Side-chain replacements in a nanobody against a bacterial macro domain-containing protein

A loop phenylalanine, followed by a valine and a proline, was the most distinctive residue of the site on this bacterial macro domain-containing protein. The site also took in strands and helices bearing both nonpolar and charged side chains. All structures and outcomes here were computed, and none was measured.

Target sequence: MLERIEVTAGDLLAAPVDAIVNAANERLHHGGGLARAIASAAGPELVRESREIGFVPTGQAVATTAGRLPQRYVLHTPGPLWRGGGEGEPELLADCHRSVVALAAQLGARSLALPAISTGIFGYPVGLAAEVAVPATAEALARHPEVERVRFCLREAEAHQAFARALSAARGQTP

Starting nanobody: QVQLQESGGGLVQPGGSLRLSCAASGTLYKVPGAGWYRQAPGKERELVASIYEKVMHYYAESVEGRFTISRDNVKNTLYLQMNSLKPEDTAMYYCRDVGLMSWGQGTQVTVSS

Folding the sequences together gives this model.
């Protein structure tokens, strides 16, 4: 449901939500970018839990505790590596959003905050990612009414604008 | 809350077979993924096999070709069929879904003559 989705410029790690999403890799090695920031802020318990899990396929998700972060959970989802769009990347990115919303519902998390999955070092063009992410999240929310709010926490102006445009387009509105 | 109970372990000879079961209450069949893990004495717990929604399977290299993970959504049960067992497969085996934050007691598998 589109009214439950918002786009903000706020800090993902400080978001006042039950769970945040980590744009992870399949091995849950949180060595760079957002994943490193999350692991550093959460502390060693999240890292140990990630190592015990060991592997998550692209498009799927798993939960850890949030450690020292203020949220209850971190949901780790590996997004696709961009190879031009013809290798199933849109479907896999949609799967990431479906998986984290479903997992949030399972955990009793009523609110969720996300980054722009796959748009950093994985190279997914941010405009195209927003056009997949917003509708996929809306579809997932329709199946999970217990998830009351989803926030895309996007500091970079290009990402924020792309997701805001995608949200307006999905609502059938022009900004 | 999901509660998991592992069973089906035991003592078996090298080359033998066992089938482990993980019975779940609640919503295991609604969660997109689950897996089997093992912990041998003095070692860290490791992923053995996992299954996600569309029969996506992952196997640790050490068990590939010998172990098969499956799930029965009607019985709300996860299985691990273990064939051609070797002494190095001796461990406590645990099941886990993607949302569970804690480990159960597990089921012991011992492969020895």
């Amino acid at each position: 449901m589109l009214e439950r989705i918002e786009v903000t410029a706020g800090d993902l790690l400080a978001a006042p939500v039950d769970a945040i999403v980590n744009a992870a890799n399949e091995r849950l090695h949180h060595g760079g970018g957002l994943a490193r920031a999350i692991a550093s802020a959460a502390g060693p318990e999240l890292v140990r839990e990630s190592r015990e899990i060991g592997f998550v396929p692209t498009g799927q998700a798993v939960a850890t505790t949030a450690g020292r972060l203020p949220q209850r959970y971190v949901l780790h989802t590996p997004g696709p590596l961009w190879r031009g769009g013809g290798e199933g990347e849109p479907e896999l990115l949609a799967d990431c959003h479906r998986s984290v919303v479903a997992l949030a519902a399972q955990l009793g998390a009523r609110s969720l905050a996300l980054p722009a999955i796959s748009t950093g070092i994985f190279g997914y063009p941010v405009g195209l990612a927003a056009e997949v992410a917003v509708p996929a999240t809306a579809e997932a929310l329709a199946r999970h009414p217990e998830v009351e709010r989803v926030r895309f926490c996007l500091r970079e102006a290009e990402a924020h604008q792309a997701f805001a445009r995608a949200l307006s387009a999905a609502r059938g509105q022009t900004p | 809350q999901v509660q998991l109970q592992e069973s089906g372990g035991g003592l078996v000879q090298p080359g033998g077979s066992l089938r482990l079961s993980c019975a779940a209450s609640g919503t295991l069949y609604k969660v997109p993924g689950a897996g089997w893990y093992r912990q041998a004495p003095g070692k860290e717990r490791e992923l053995v096999a996992s299954i996600y929604e569309k029969v996506m399977h992952y196997y640790a290299e050490s068990v590939e070709g010998r172990f098969t993970i499956s799930r029965d959504n009607v019985k709300n049960t996860l299985y691990l069929q273990m064939n051609s067992l070797k002494p190095e497969d001796t461990a406590m085996y645990y099941c886990r879904d993607v949302g569970l934050m804690s480990w159960g007691q597990g089921t012991q598998v011992t492969v020895s003559s």

Residues were numbered sequentially along each chain, not by an antibody scheme. Each step altered the nanobody and was compared with the baseline, the best design up to that point.

Step 1. The replacement p.Val98Ile enlarged a CDR3 valine that lay against target Val62 and shared a backbone hydrogen bond with target Ala63. It was predicted to be tolerated, without gain, and was not kept. Isoleucine still met Val62, but it lost the hydrogen bond and found no new partner.

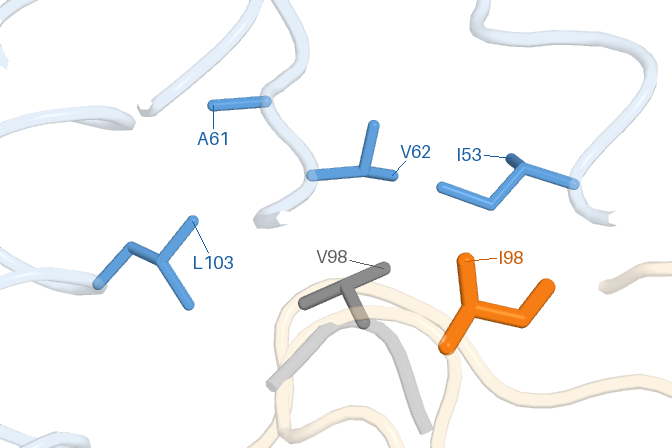
The p.Val98Ile site, with the old side chain gray, the new one orange, and target Ile53, Ala61, Val62 and Leu103 blue. Only one of the repeated predictions is pictured each time, with dashes for its possible hydrogen bonds; the text goes by what most predictions agree on, which may be fewer bonds.

Step 2. In CDR3, p.Gly99Asp replaced a glycine that grazed target Leu103 and Leu107. The variant ranked far lower and was discarded. It could not be placed reliably on the target, possibly because a carboxylate is costly to bury beside leucines.

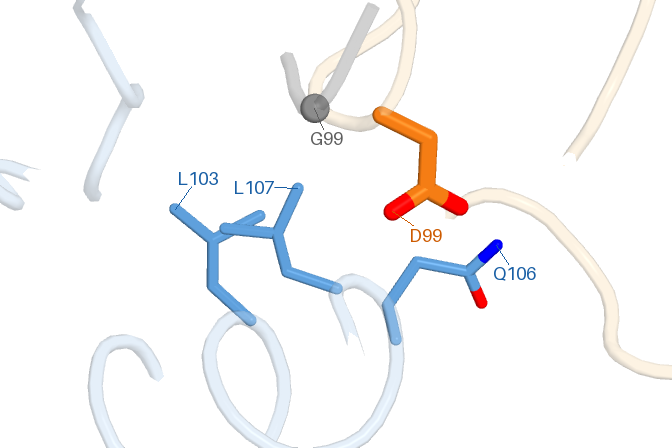
The p.Gly99Asp variant laid onto the baseline pose, with target Leu103, Gln106 and Leu107.

Step 3. In CDR2, p.Tyr52Trp replaced a tyrosine resting on target Pro57 and Gln60. The change was computed to be favorable and entered the baseline. Tryptophan kept both contacts and added target Val56, although binder Glu44 lost its salt bridge to target Arg51. The broader ring probably covered the loop more fully.

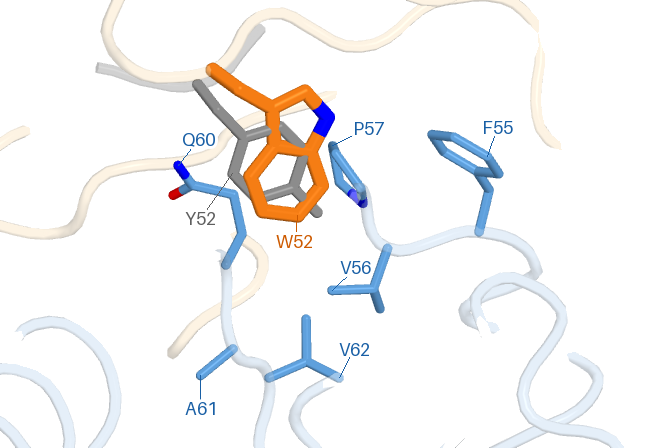
The p.Tyr52Trp site with target Phe55, Val56, Pro57, Gln60 and Val62.

Step 4. The CDR2 tyrosine changed by p.Tyr58His had contacted target Phe55 and hydrogen-bonded to target Arg27. This design ranked higher and became the baseline. Histidine stayed against Phe55 without the hydrogen bond, so the contacts did not explain the gain.

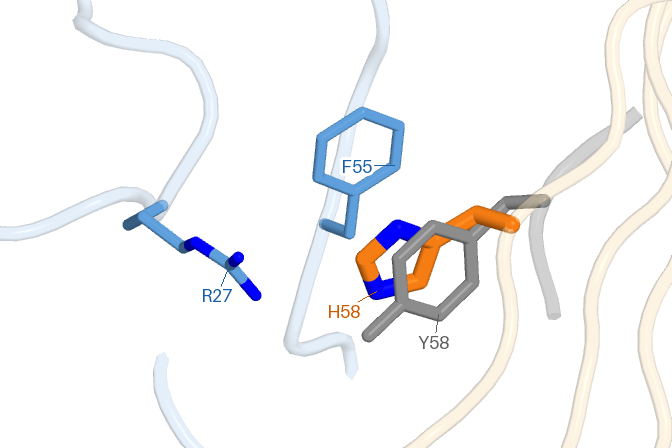
The p.Tyr58His site with target Arg27 and Phe55.

Step 5. The replacement p.Met101Leu altered a CDR3 methionine lying on target Ala63, Thr64 and Tyr73. The variant ranked about level, and methionine was retained. Leucine met the same residues, suggesting that either nonpolar chain suited this patch. Elsewhere, binder Glu44 regained its salt bridge, while binder Tyr37 lost a hydrogen bond to the backbone of target Ile53.

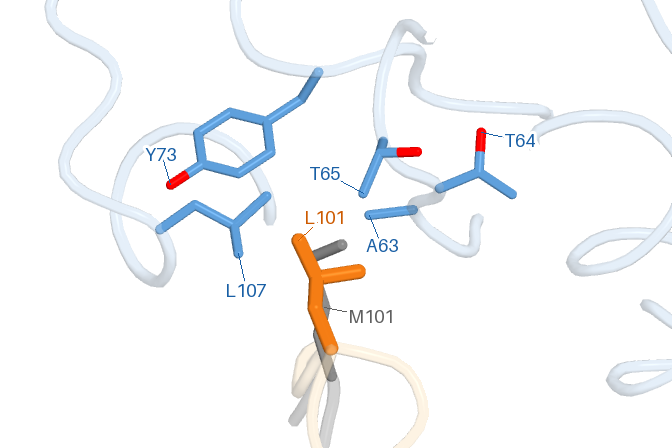
The p.Met101Leu site with target Ala63, Thr64, Thr65, Tyr73 and Leu107.

Step 6. With p.Trp52Val, a small branched residue replaced the CDR2 ring that now covered target Val56, Pro57, Gln60 and Val62. It was predicted to be severely damaging and was dropped. No dependable binding arrangement emerged, probably because valine was too short to span that surface.

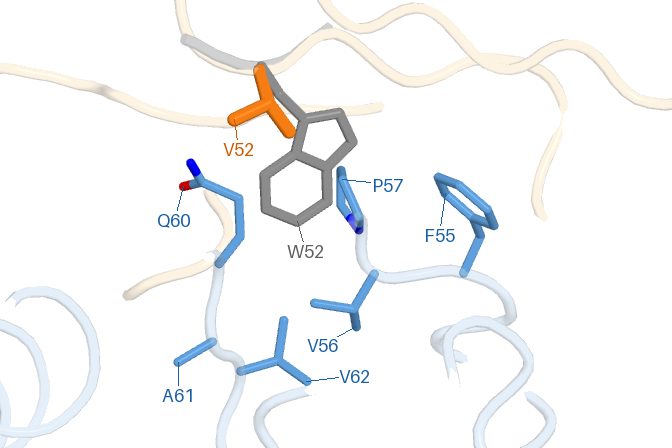
The p.Trp52Val variant laid onto the baseline pose, with target Val56, Pro57, Gln60 and Val62.

Step 7. The pair p.Tyr29Ser/p.Trp52Met changed a CDR1 tyrosine with no consistent target contact, along with the same loop-covering tryptophan. The design ranked far lower and was set aside. Its position on the target was uncertain. Loss of the tryptophan ring was a plausible cause, but the two effects were not separated.

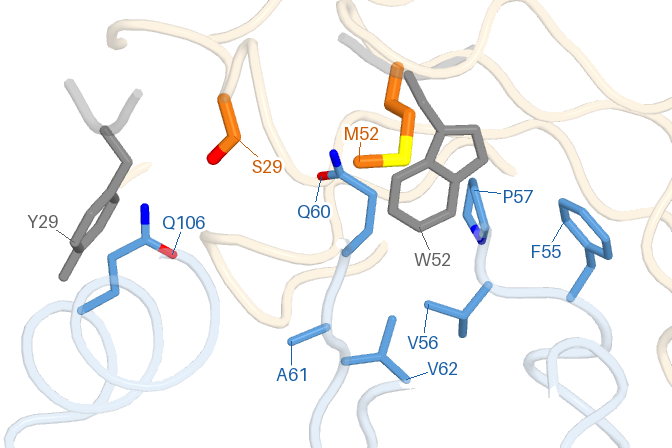
The p.Tyr29Ser/p.Trp52Met variant laid onto the baseline pose, with target Val56, Pro57, Gln60, Val62 and Gln106.

Step 8. The replacement p.Trp52Ile put isoleucine where tryptophan met target Val56, Pro57, Gln60 and Val62. The variant was predicted to bind much more weakly, and tryptophan stayed. Again no reliable complex was obtained, suggesting that this position needed a broad aromatic face and that hydrophobicity alone was insufficient.

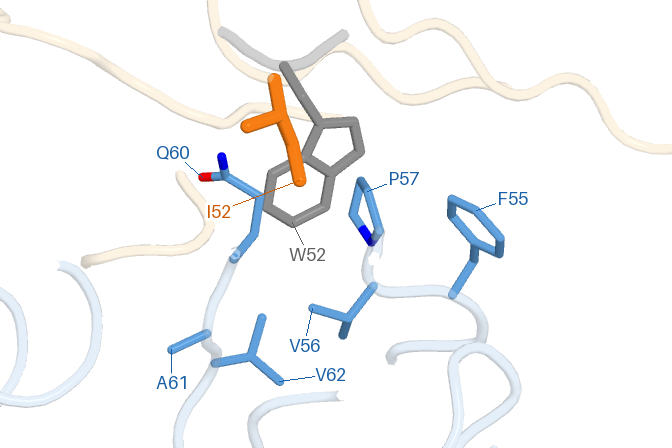
The p.Trp52Ile variant laid onto the baseline pose, with target Val56, Pro57, Gln60 and Val62.

Step 9. In CDR3, p.Val98Tyr replaced the valine touching target Val62. It was predicted to be advantageous and joined the baseline. Tyrosine had the same partner, so the contacts offered no clear explanation, though its ring may have covered Val62 better than valine or isoleucine did.

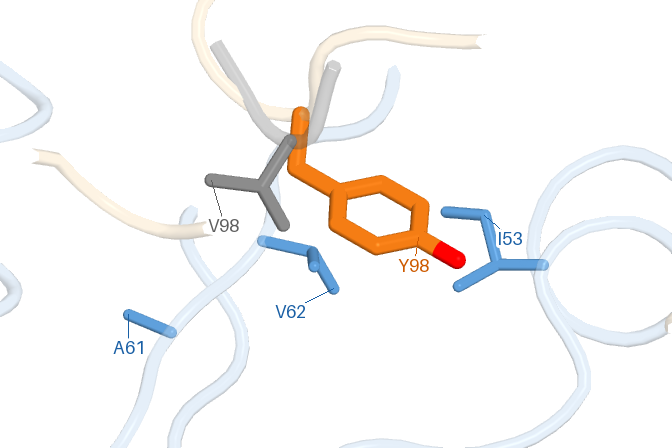
The p.Val98Tyr site with target Ile53, Ala61 and Val62.

Step 10. The replacement p.Met101Arg introduced a positive charge where the CDR3 methionine now contacted target Ala63, Thr64, Thr65, Tyr73 and Leu107. It was computed to be neutral and was not adopted. Arginine exchanged that packing for a salt bridge to target Glu49, and binder Arg96 gained bridges to target Glu49 and Glu52. The charge pairs may have offset the lost packing.

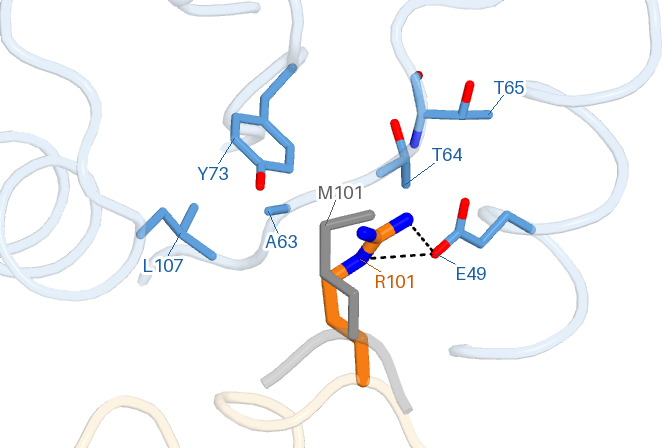
The p.Met101Arg site with target Glu49, Ala63, Thr64, Thr65, Tyr73 and Leu107.

Step 11. With p.Gly99Tyr, a ring was added at the CDR3 glycine that brushed target Leu103, Gln106 and Leu107. The ranking hardly moved, and the baseline stood. Tyrosine settled against target Ala102, Leu103 and Gln106. There was apparently room for bulk, which pointed to charge as the difficulty with aspartate.

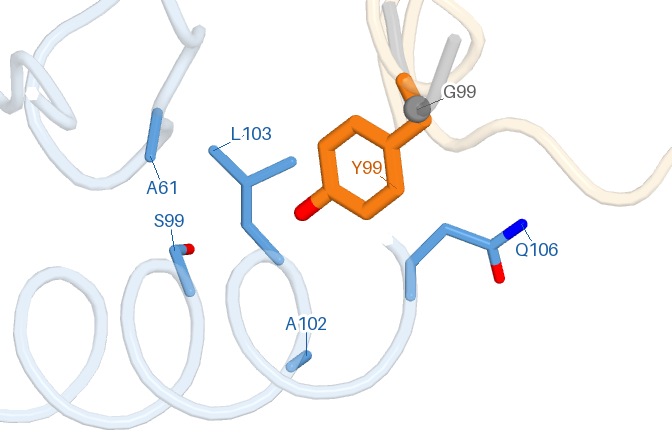
The p.Gly99Tyr site with target Ala102, Leu103 and Gln106.

Step 12. The pair p.Gly99Tyr/p.Met101Glu altered that glycine and the methionine lying across the target's Ala63 and Tyr73 patch. It was computed to be unfavorable and was not kept. Binder Tyr99 now met target Leu107, while binder Glu101 lost the packing and sat near target Glu49. Since the tyrosine alone had been tolerated, the likely cause was lost packing compounded by repulsion.

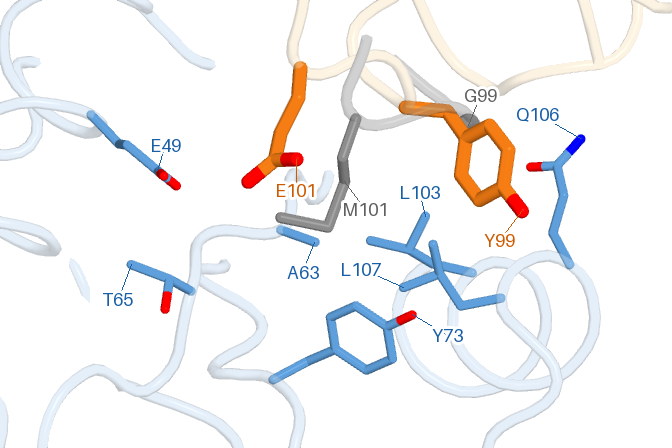
The p.Gly99Tyr/p.Met101Glu sites with target Glu49, Ala63, Tyr73, Leu103 and Leu107.

Step 13. The replacement p.Arg96Glu reversed the charge of a CDR3 residue in light contact with target Ile53 and Ala63. This design ranked far lower and was discarded. No binding mode could be assigned with confidence. Repulsion from target Glu49 and Glu52, which the arginine had reached in step 10, was a possible reason.

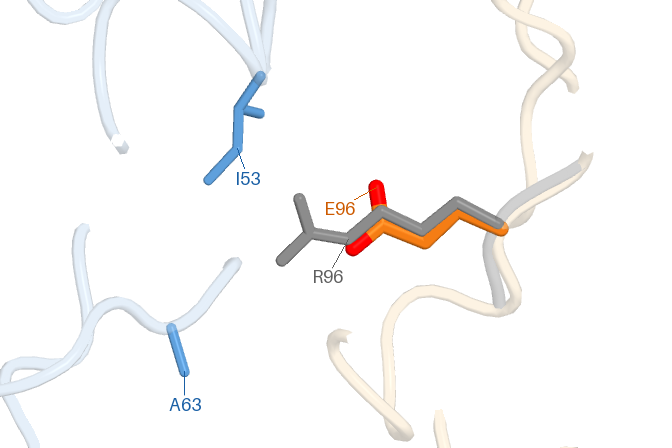
The p.Arg96Glu variant laid onto the baseline pose, with target Ile53 and Ala63.

Step 14. In CDR2, p.Glu53Asp shortened an acidic residue that skimmed target Gln60. It was predicted to be tolerated, with no advantage, so glutamate remained. Aspartate preserved both the charge and the marginal contact, which probably explained the similar result.

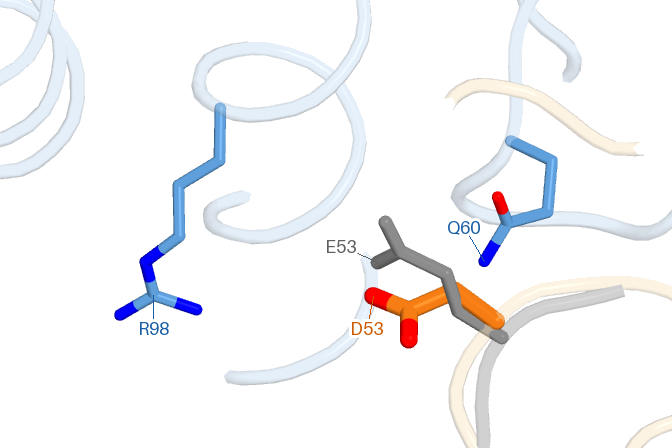
The p.Glu53Asp site with target Gln60 and Arg98.

Step 15. The replacement p.Arg96Leu removed the charge of the CDR3 arginine bordering target Ile53 and Ala63. The variant ranked alongside the baseline and was not carried forward. Leucine made no persistent target contact, suggesting that step 13 had reflected the added acid more than the missing arginine.

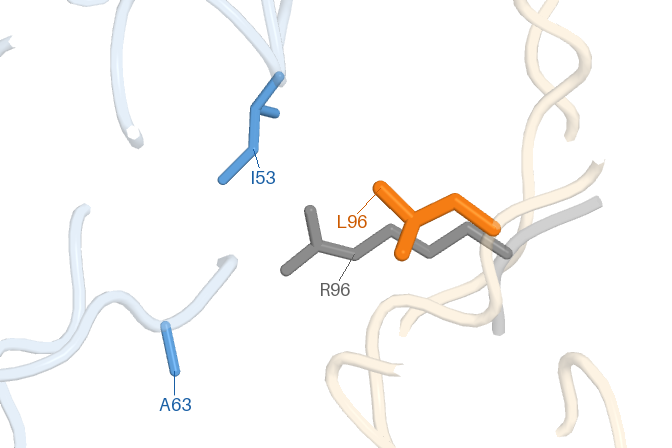
The p.Arg96Leu site with target Ile53 and Ala63.

Step 16. The pair p.Gly33Ala/p.Leu100Arg changed residues in CDR1 and CDR3, neither in regular contact with the target. The design was predicted to bind more tightly and became the baseline. Binder Ala33 still lacked a steady contact, binder Arg100 grazed target Gln106, and binder Tyr29 gained a hydrogen bond to that glutamine. The loops may have settled differently, but neither replacement could be credited alone.

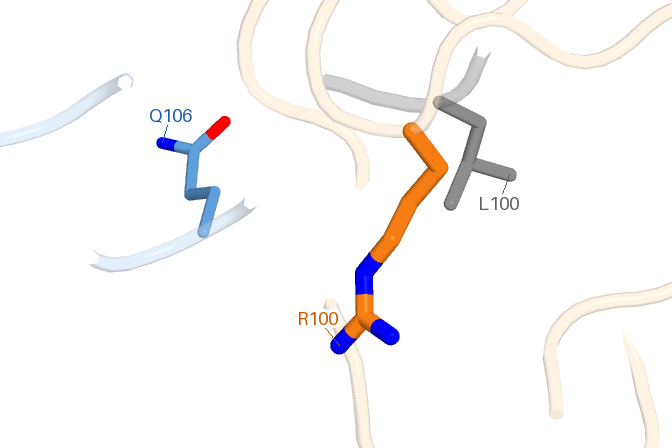
The p.Leu100Arg site with target Gln106.

The best design overall carried p.Gly33Ala/p.Tyr52Trp/p.Tyr58His/p.Val98Tyr/p.Leu100Arg. It ranked far higher than the starting nanobody, and its interface was predicted with confidence.

Final nanobody: QVQLQESGGGLVQPGGSLRLSCAASGTLYKVPAAGWYRQAPGKERELVASIWEKVMHHYAESVEGRFTISRDNVKNTLYLQMNSLKPEDTAMYYCRDYGRMSWGQGTQVTVSS

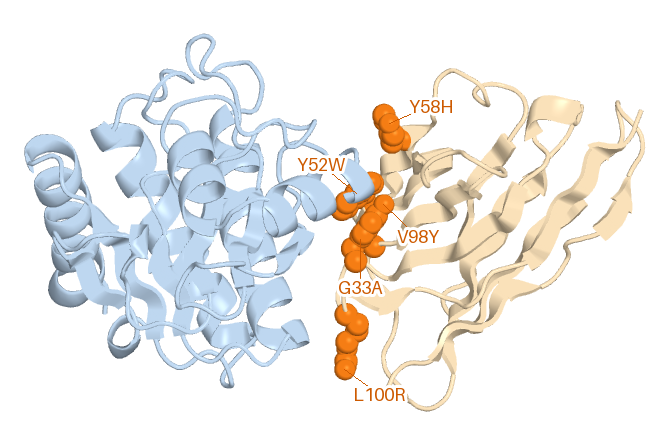
The whole final complex, with the target pale blue, the binder pale orange and side chains differing from the start as orange spheres.

Against this target, the predictions favored aromatic cover from target Phe55 to Val62. The clearest preference was for tryptophan at binder position 52, spanning target Val56, Pro57, Gln60 and Val62. Binder His58 on target Phe55 and binder Tyr98 on target Val62 extended that cover. Binder position 101 accepted methionine or leucine on the strand patch, or arginine paired with target Glu49. Binder Ala33 and Arg100 were favored as a pair.

Polar contacts surrounded this core in the final model, although their individual contributions were not established. Binder Tyr29 and Tyr37 hydrogen-bonded to target Gln106 and the target Ile53 backbone, respectively. Binder Arg45, Glu53 and Lys54 formed salt bridges with target Glu52, Arg98 and Asp95, in that order. The predictions argued against aliphatic side chains at binder position 52, and against acidic ones at CDR3 positions 96 and 99, and probably 101.